Target, a staphylococcal helix-turn-helix domain protein that binds the mecA promoter region: MDRQSFTDLIQTKFKMVRIEAGYTQDTMAQTIGLSKKTLVQIEKERVLPNWTTCISICALFRDSEVLNSTFGCDPLEIVSNNFKKSLCISKPCTNK

Starting binder, a nanobody numbered sequentially along its chain: QVQLQESGGGSVQAGGSLKLSCAASGRTFSDYVVGWFRQAPGQDREFVATIDSDGDTLYADSVKGRFTISRDNAKNTGYLQMNSLKPEDTAVYYCAAWRPTDEPGRRPRKYWGQGTQVTVSS

The site spans a target helix carrying Lys13, Lys15, Met16, Ile19 and Glu20, the Gly22–Thr24 loop, the next helix from Thr27 to Thr31, and a patch from Leu60 to Ser69. The nanobody meets it with CDR2, CDR3 and part of its framework. All structures and binding outcomes here come from computational prediction, not measurement. Each mutant is compared with the parent, the best design up to that point.

Q: Which is predicted to bind more strongly, the CDR3 mutant D102L or its parent?

A: The mutant appears stronger and becomes the parent. Leu102, like the aspartate before it, only grazes the target's Thr24 and Thr27, but the backbone of binder Gly105 gains a hydrogen bond to target Thr31. The benefit may come from how the loop settles.

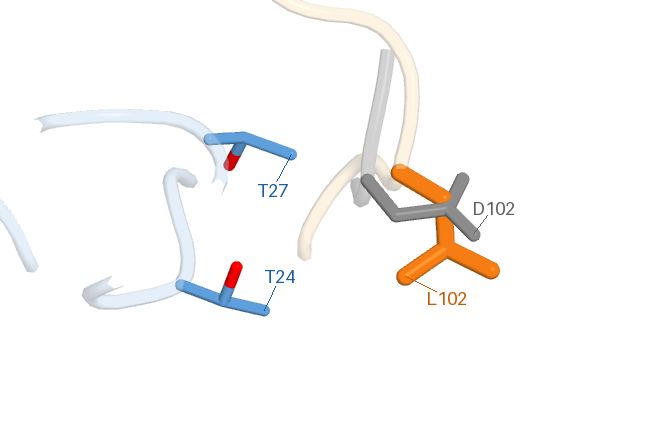
D102L beside target Thr24 and Thr27, with the old side chain gray, the new one orange and target residues blue. Each close-up shows one of several predicted models, with close polar atoms joined by dashes; the description keeps to bonds found in a majority of the models.

Q: Is E103I, in CDR3, predicted to enhance affinity, reduce it or leave it unchanged?

A: It reduces predicted affinity sharply. Glutamate and isoleucine both just brush the target's Tyr23 and Thr27, while framework Phe37 loses contact with target Glu65. The local contacts do not explain so large a drop.

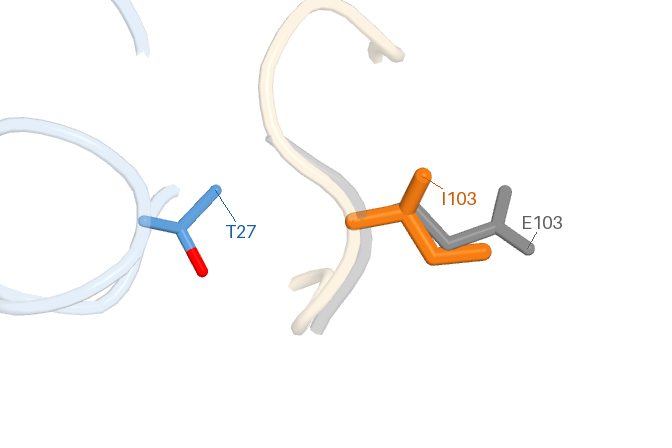
E103I near target Thr27.

Q: Is D52E/T101S favourable or unfavourable for modelled binding?

A: Favourable, and both substitutions are carried forward. In CDR2, Asp52 has no steady contact, whereas the longer Glu52 reaches the target's Ile19. In CDR3, Ser101 keeps threonine's backbone hydrogen bonds to target Gly22 and Thr27 and its packing against Tyr23. Binder Gly105 adds a backbone hydrogen bond to Tyr23. Neither substitution can be credited alone.

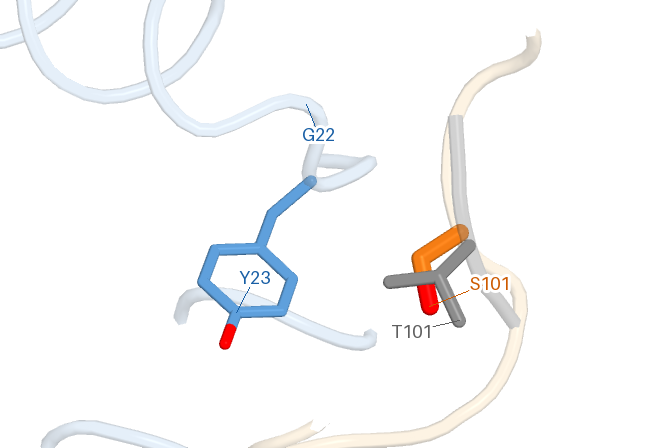
T101S with target Gly22 and Tyr23.

Q: How does P100L, in CDR3, rank against the parent in predicted binding?

A: The mutant looks stronger and is the new parent. Proline only skims the target's Gly22 and Thr24, but leucine lies against Ile19, Gly22, Tyr23 and Thr24. Its longer nonpolar side chain probably covers surface that proline leaves open, outweighing binder Arg107's lost contact with target Ala21.

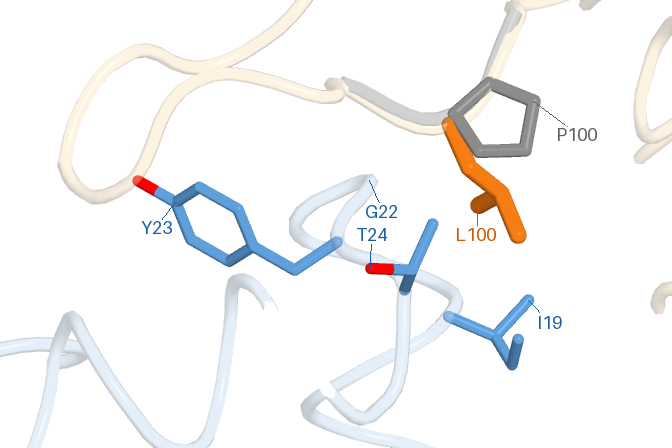
P100L with target Ile19, Gly22, Tyr23 and Thr24.

Q: How should the CDR3 mutant G105P/R106L be classed for predicted affinity?

A: Affinity-reducing. Pro105 keeps the backbone hydrogen bond to the target's Tyr23 but loses the one to Thr31, and Leu106 lacks arginine's backbone bond to Tyr23. Binder Leu100 also slips off target Ile19, and Ser101 off Tyr23. This suggests a shifted loop, though the pair does not reveal which substitution is responsible.

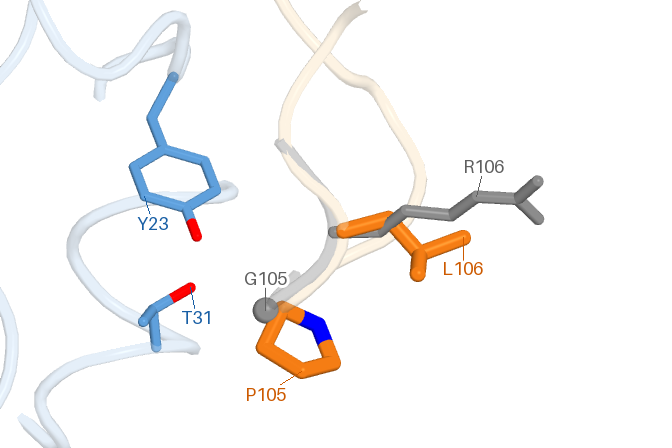
G105P/R106L with target Tyr23 and Thr31.

Q: Does S101I/E103L, in CDR3, help or hurt modelled binding?

A: It hurts. Ile101 keeps serine's contacts, and Leu103 stays as peripheral as glutamate. Around them, binder Leu102 gains contact with target Thr24 as Leu100 loses it, Arg107 regains target Ala21, and Gly105 loses its bond to target Thr31. The loop seems to rearrange at a net cost.

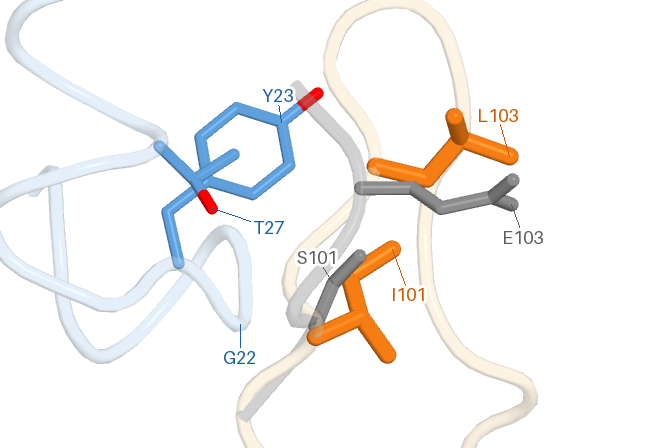
S101I/E103L with target Gly22, Tyr23 and Thr27.

Q: Which is expected to bind more tightly, L100P/S101I or the parent?

A: The parent, by a wide margin. Restoring proline gives up leucine's packing from target Ile19 to Thr24, while Ile101 keeps serine's contacts. Binder Gly105, Trp98 and Phe37 lose their contacts with target Thr31, Glu20 and Glu65, respectively. New contacts from binder Leu102, Pro104 and Pro108 apparently cannot compensate.

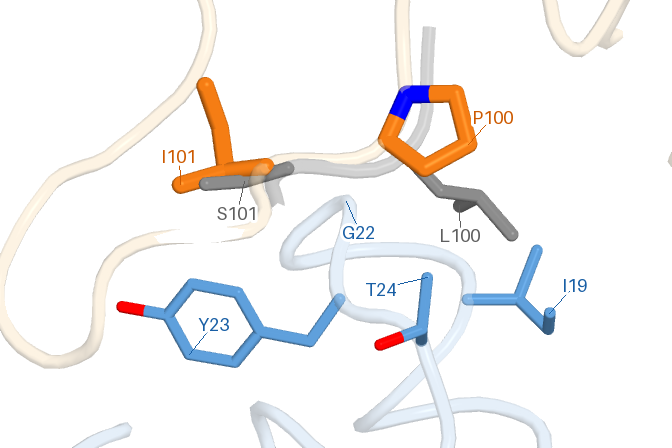
L100P/S101I with target Ile19, Gly22, Tyr23 and Thr24.

Q: Is the computed effect of L102I on affinity enhancing, reducing or neutral?

A: Neutral, so the parent keeps leucine. Isoleucine brushes only the target's Thr27, where leucine brushes Thr24 too. With so little contact, the branching of this side chain seems to matter little.

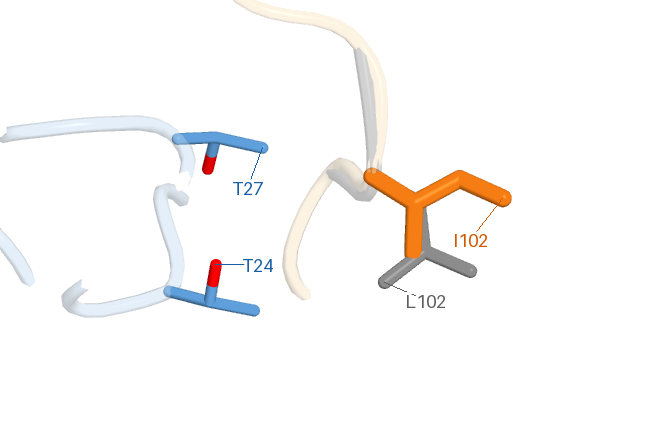
L102I beside target Thr24 and Thr27.

Q: Is V33N, in CDR1, predicted to be favourable or unfavourable for binding?

A: Strongly unfavourable. Valine rests against the target's Ile19, which asparagine hardly reaches. Binder Trp98 and Leu100 also lose their packing against Ile19, and Leu100 leaves target Tyr23. A polar amide likely unsettles the whole nonpolar cluster around Ile19.

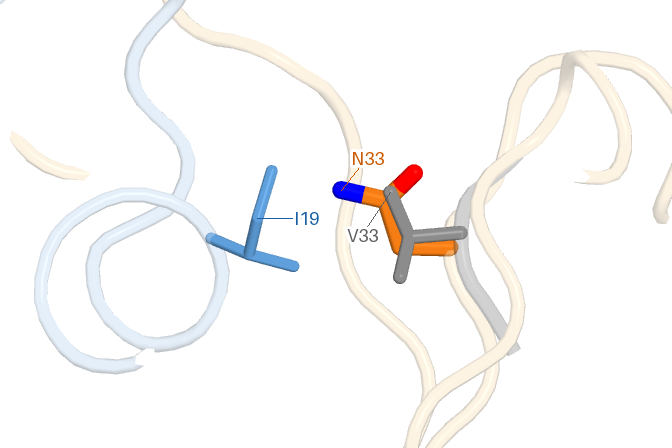
V33N next to target Ile19.

Q: Between the CDR3 mutant L100Y/R107W and the parent, which has the stronger predicted binding?

A: The parent, by far. Tyr100 touches the same target residues as leucine. Trp107 lies against target Ala21 and Phe61, but loses arginine's salt bridge with Asp63, hydrogen bond to the Leu60 backbone and contact with Tyr23. Those losses are a plausible cause, although the bulkier tyrosine may contribute.

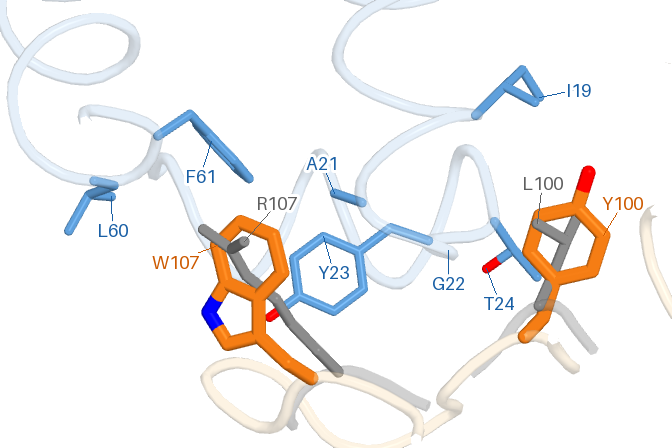
L100Y/R107W with target Ile19, Ala21, Gly22, Tyr23, Thr24, Leu60 and Phe61.

Q: Does L100P/E103K raise, lower or preserve predicted affinity?

A: It lowers it. Pro100 again has only glancing contact with the target's Gly22 and Thr24, and Lys103, like glutamate, finds no firm partner. Binder Arg107 recovers target Ala21. Losing leucine's packing could account for the result, but the charge reversal is not tested separately.

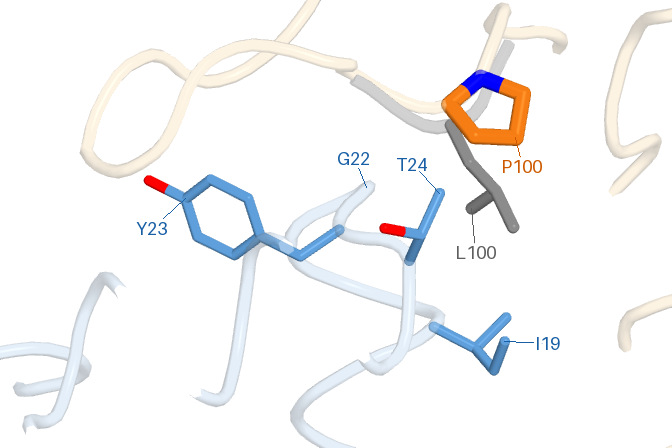
L100P with target Ile19, Gly22, Tyr23 and Thr24.

Q: Is W98D/G105V, in CDR3, favourable for modelled binding?

A: No, it is very unfavourable, and the model cannot place the mutant reliably. In the parent, Trp98 hydrogen-bonds to the backbone of target Ile19 and covers Ile19 and Glu20, while Gly105 bonds to target Tyr23 and Thr31. Aspartate lacks the ring and its hydrogen-bond donor, and valine restricts the backbone. Either could be damaging.

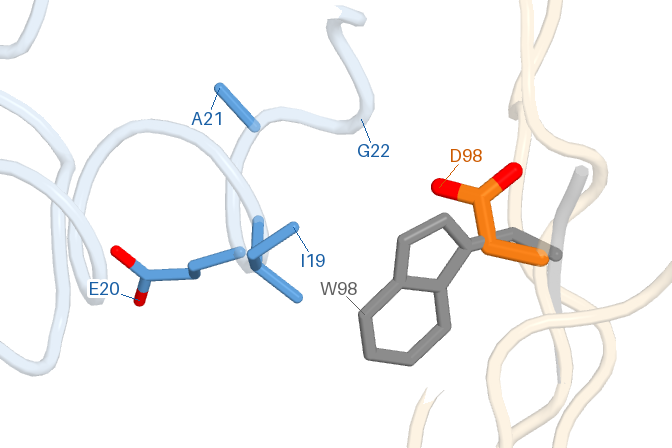
W98D laid onto the parent's pose, with target Ile19, Glu20, Ala21 and Gly22.

Q: How does Y59F/W98K compare with the parent in predicted strength?

A: The parent is much stronger, and the mutant has no dependable modelled position. Tyr59, in CDR2, only grazes the target's Met16 in the parent, so the loss of tryptophan's broad ring over Ile19 is the likelier cause. Both Trp98 mutants carry a second substitution, so this remains an inference.

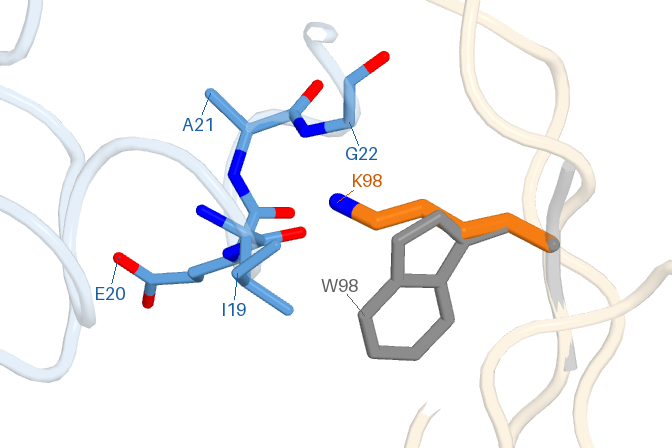
W98K laid onto the parent's pose, with target Ile19, Glu20, Ala21 and Gly22.

Q: Is S101L predicted to be affinity-enhancing, affinity-reducing or neutral?

A: Affinity-reducing. Leu101 keeps the backbone bonds to the target's Gly22 and Thr27 but no longer packs against Tyr23. Binder Leu102 gains a backbone bond to Thr27, yet Trp98, Leu100 and Gly105 let go of target Glu20, Thr24 and Thr31, respectively. As with the isoleucine mutants, a larger side chain here seems to displace its neighbours.

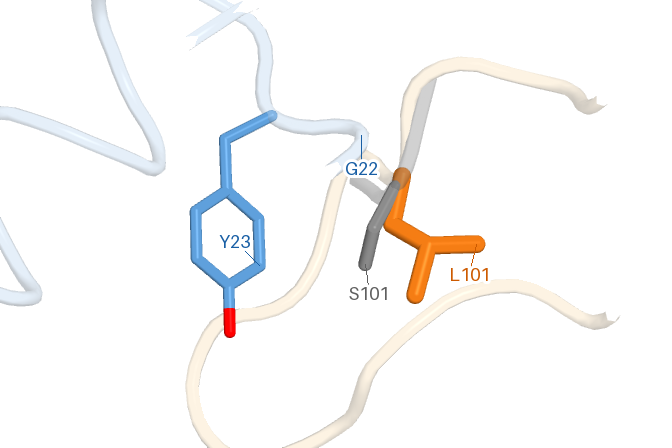
S101L with target Gly22 and Tyr23.

Q: Is G105P on its own favourable or unfavourable for predicted binding?

A: Unfavourable. The backbone bond to the target's Thr31 disappears again, and binder Arg106 loses its bond to target Tyr23, although Pro105 keeps its own. Proline is rigid and has no backbone NH, which may explain both losses. It is enough to lower predicted binding without R106L.

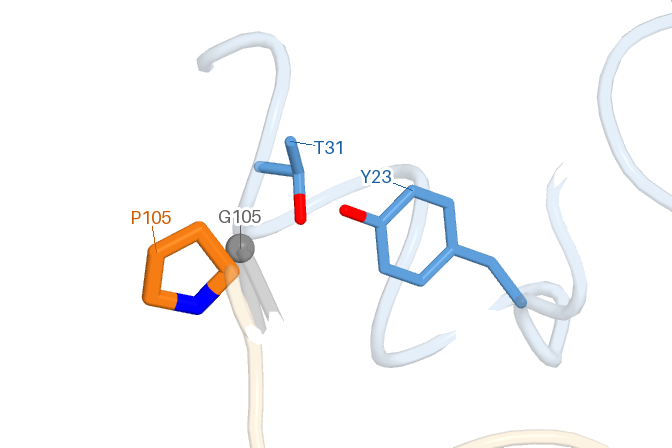
G105P with target Tyr23 and Thr31.

Q: Which is modelled as the stronger binder, the CDR2 mutant D56E or the parent?

A: Neither; they look equivalent, and aspartate stays. Both side chains form a salt bridge with the target's Lys15, whose flexibility probably accommodates either length.

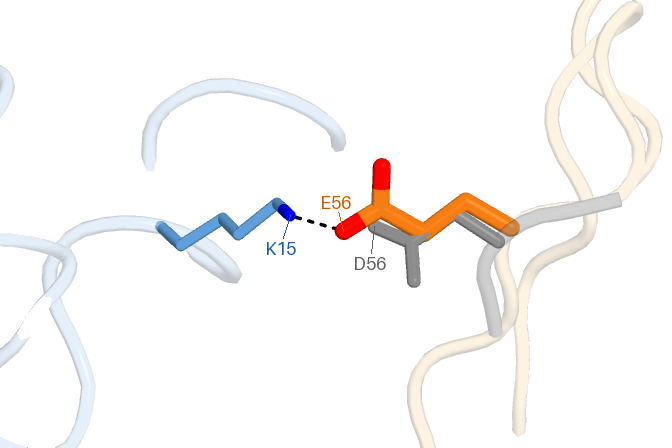
D56E with target Lys15.

Q: What does K110I, in CDR3, do to predicted affinity?

A: It reduces it greatly, leaving no trustworthy model of the complex. In the parent, Lys110 hydrogen-bonds to the backbone of the target's Glu20, near the end of a helix, where exposed carbonyls suit a positive donor. Isoleucine's side chain offers neither charge nor donor, which probably removes an anchor.

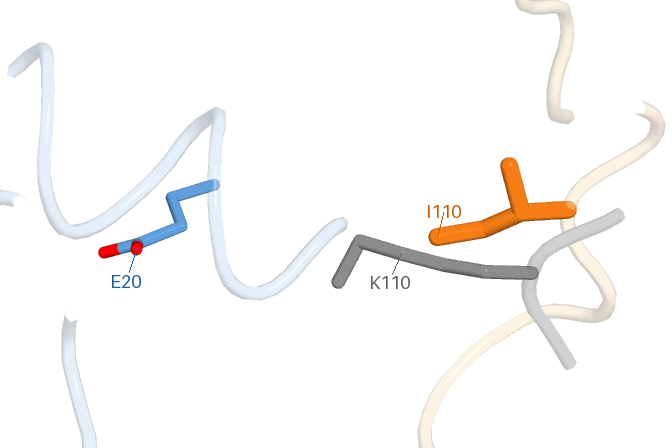
K110I with target Glu20.

The best design overall is D52E/P100L/T101S/D102L, predicted to bind far better than the starting nanobody, with a confidently modelled interface.

Final sequence: QVQLQESGGGSVQAGGSLKLSCAASGRTFSDYVVGWFRQAPGQDREFVATIESDGDTLYADSVKGRFTISRDNAKNTGYLQMNSLKPEDTAVYYCAAWRLSLEPGRRPRKYWGQGTQVTVSS

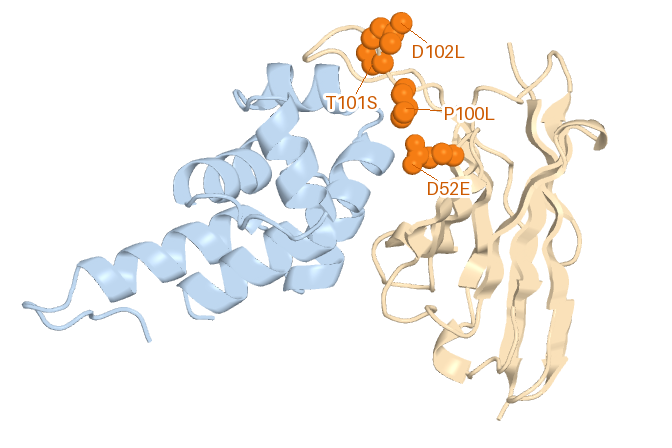
The final complex, with the target pale blue, the binder pale orange and the side chains that differ from the start as orange spheres.

The predictions favor a nonpolar enclosure around the target's Ile19, built from binder Val33, Trp98 and Leu100 with Thr50 and Leu58 alongside. Leucine at 100 does better than proline, and every mutant that puts a polar or charged residue at 33 or 98 fares much worse.

Along the target's Gly22 to Thr31, they favor a CDR3 that can form backbone hydrogen bonds, with a small residue at 101 and glycine at 105. Bulk at 101 and proline at 105 are best avoided. Position 102 takes leucine or isoleucine, while 103 is best left as glutamate, for reasons its contacts do not reveal.

Around this core, the models favor keeping the charged partners: binder Lys110 for the target's Glu20 backbone, Arg107 for Asp63 and the Leu60 backbone, and an acid of either length at 56 for Lys15, which Glu52 also pairs with in the final design. The framework, never varied here, adds salt bridges from Arg45 to target Glu65 and Asp61 to target Lys13, with Phe37 and Phe47 providing packing. Extra hydrophobicity is favored where it fills the surface beside Ile19, and best avoided where it would replace a charged anchor.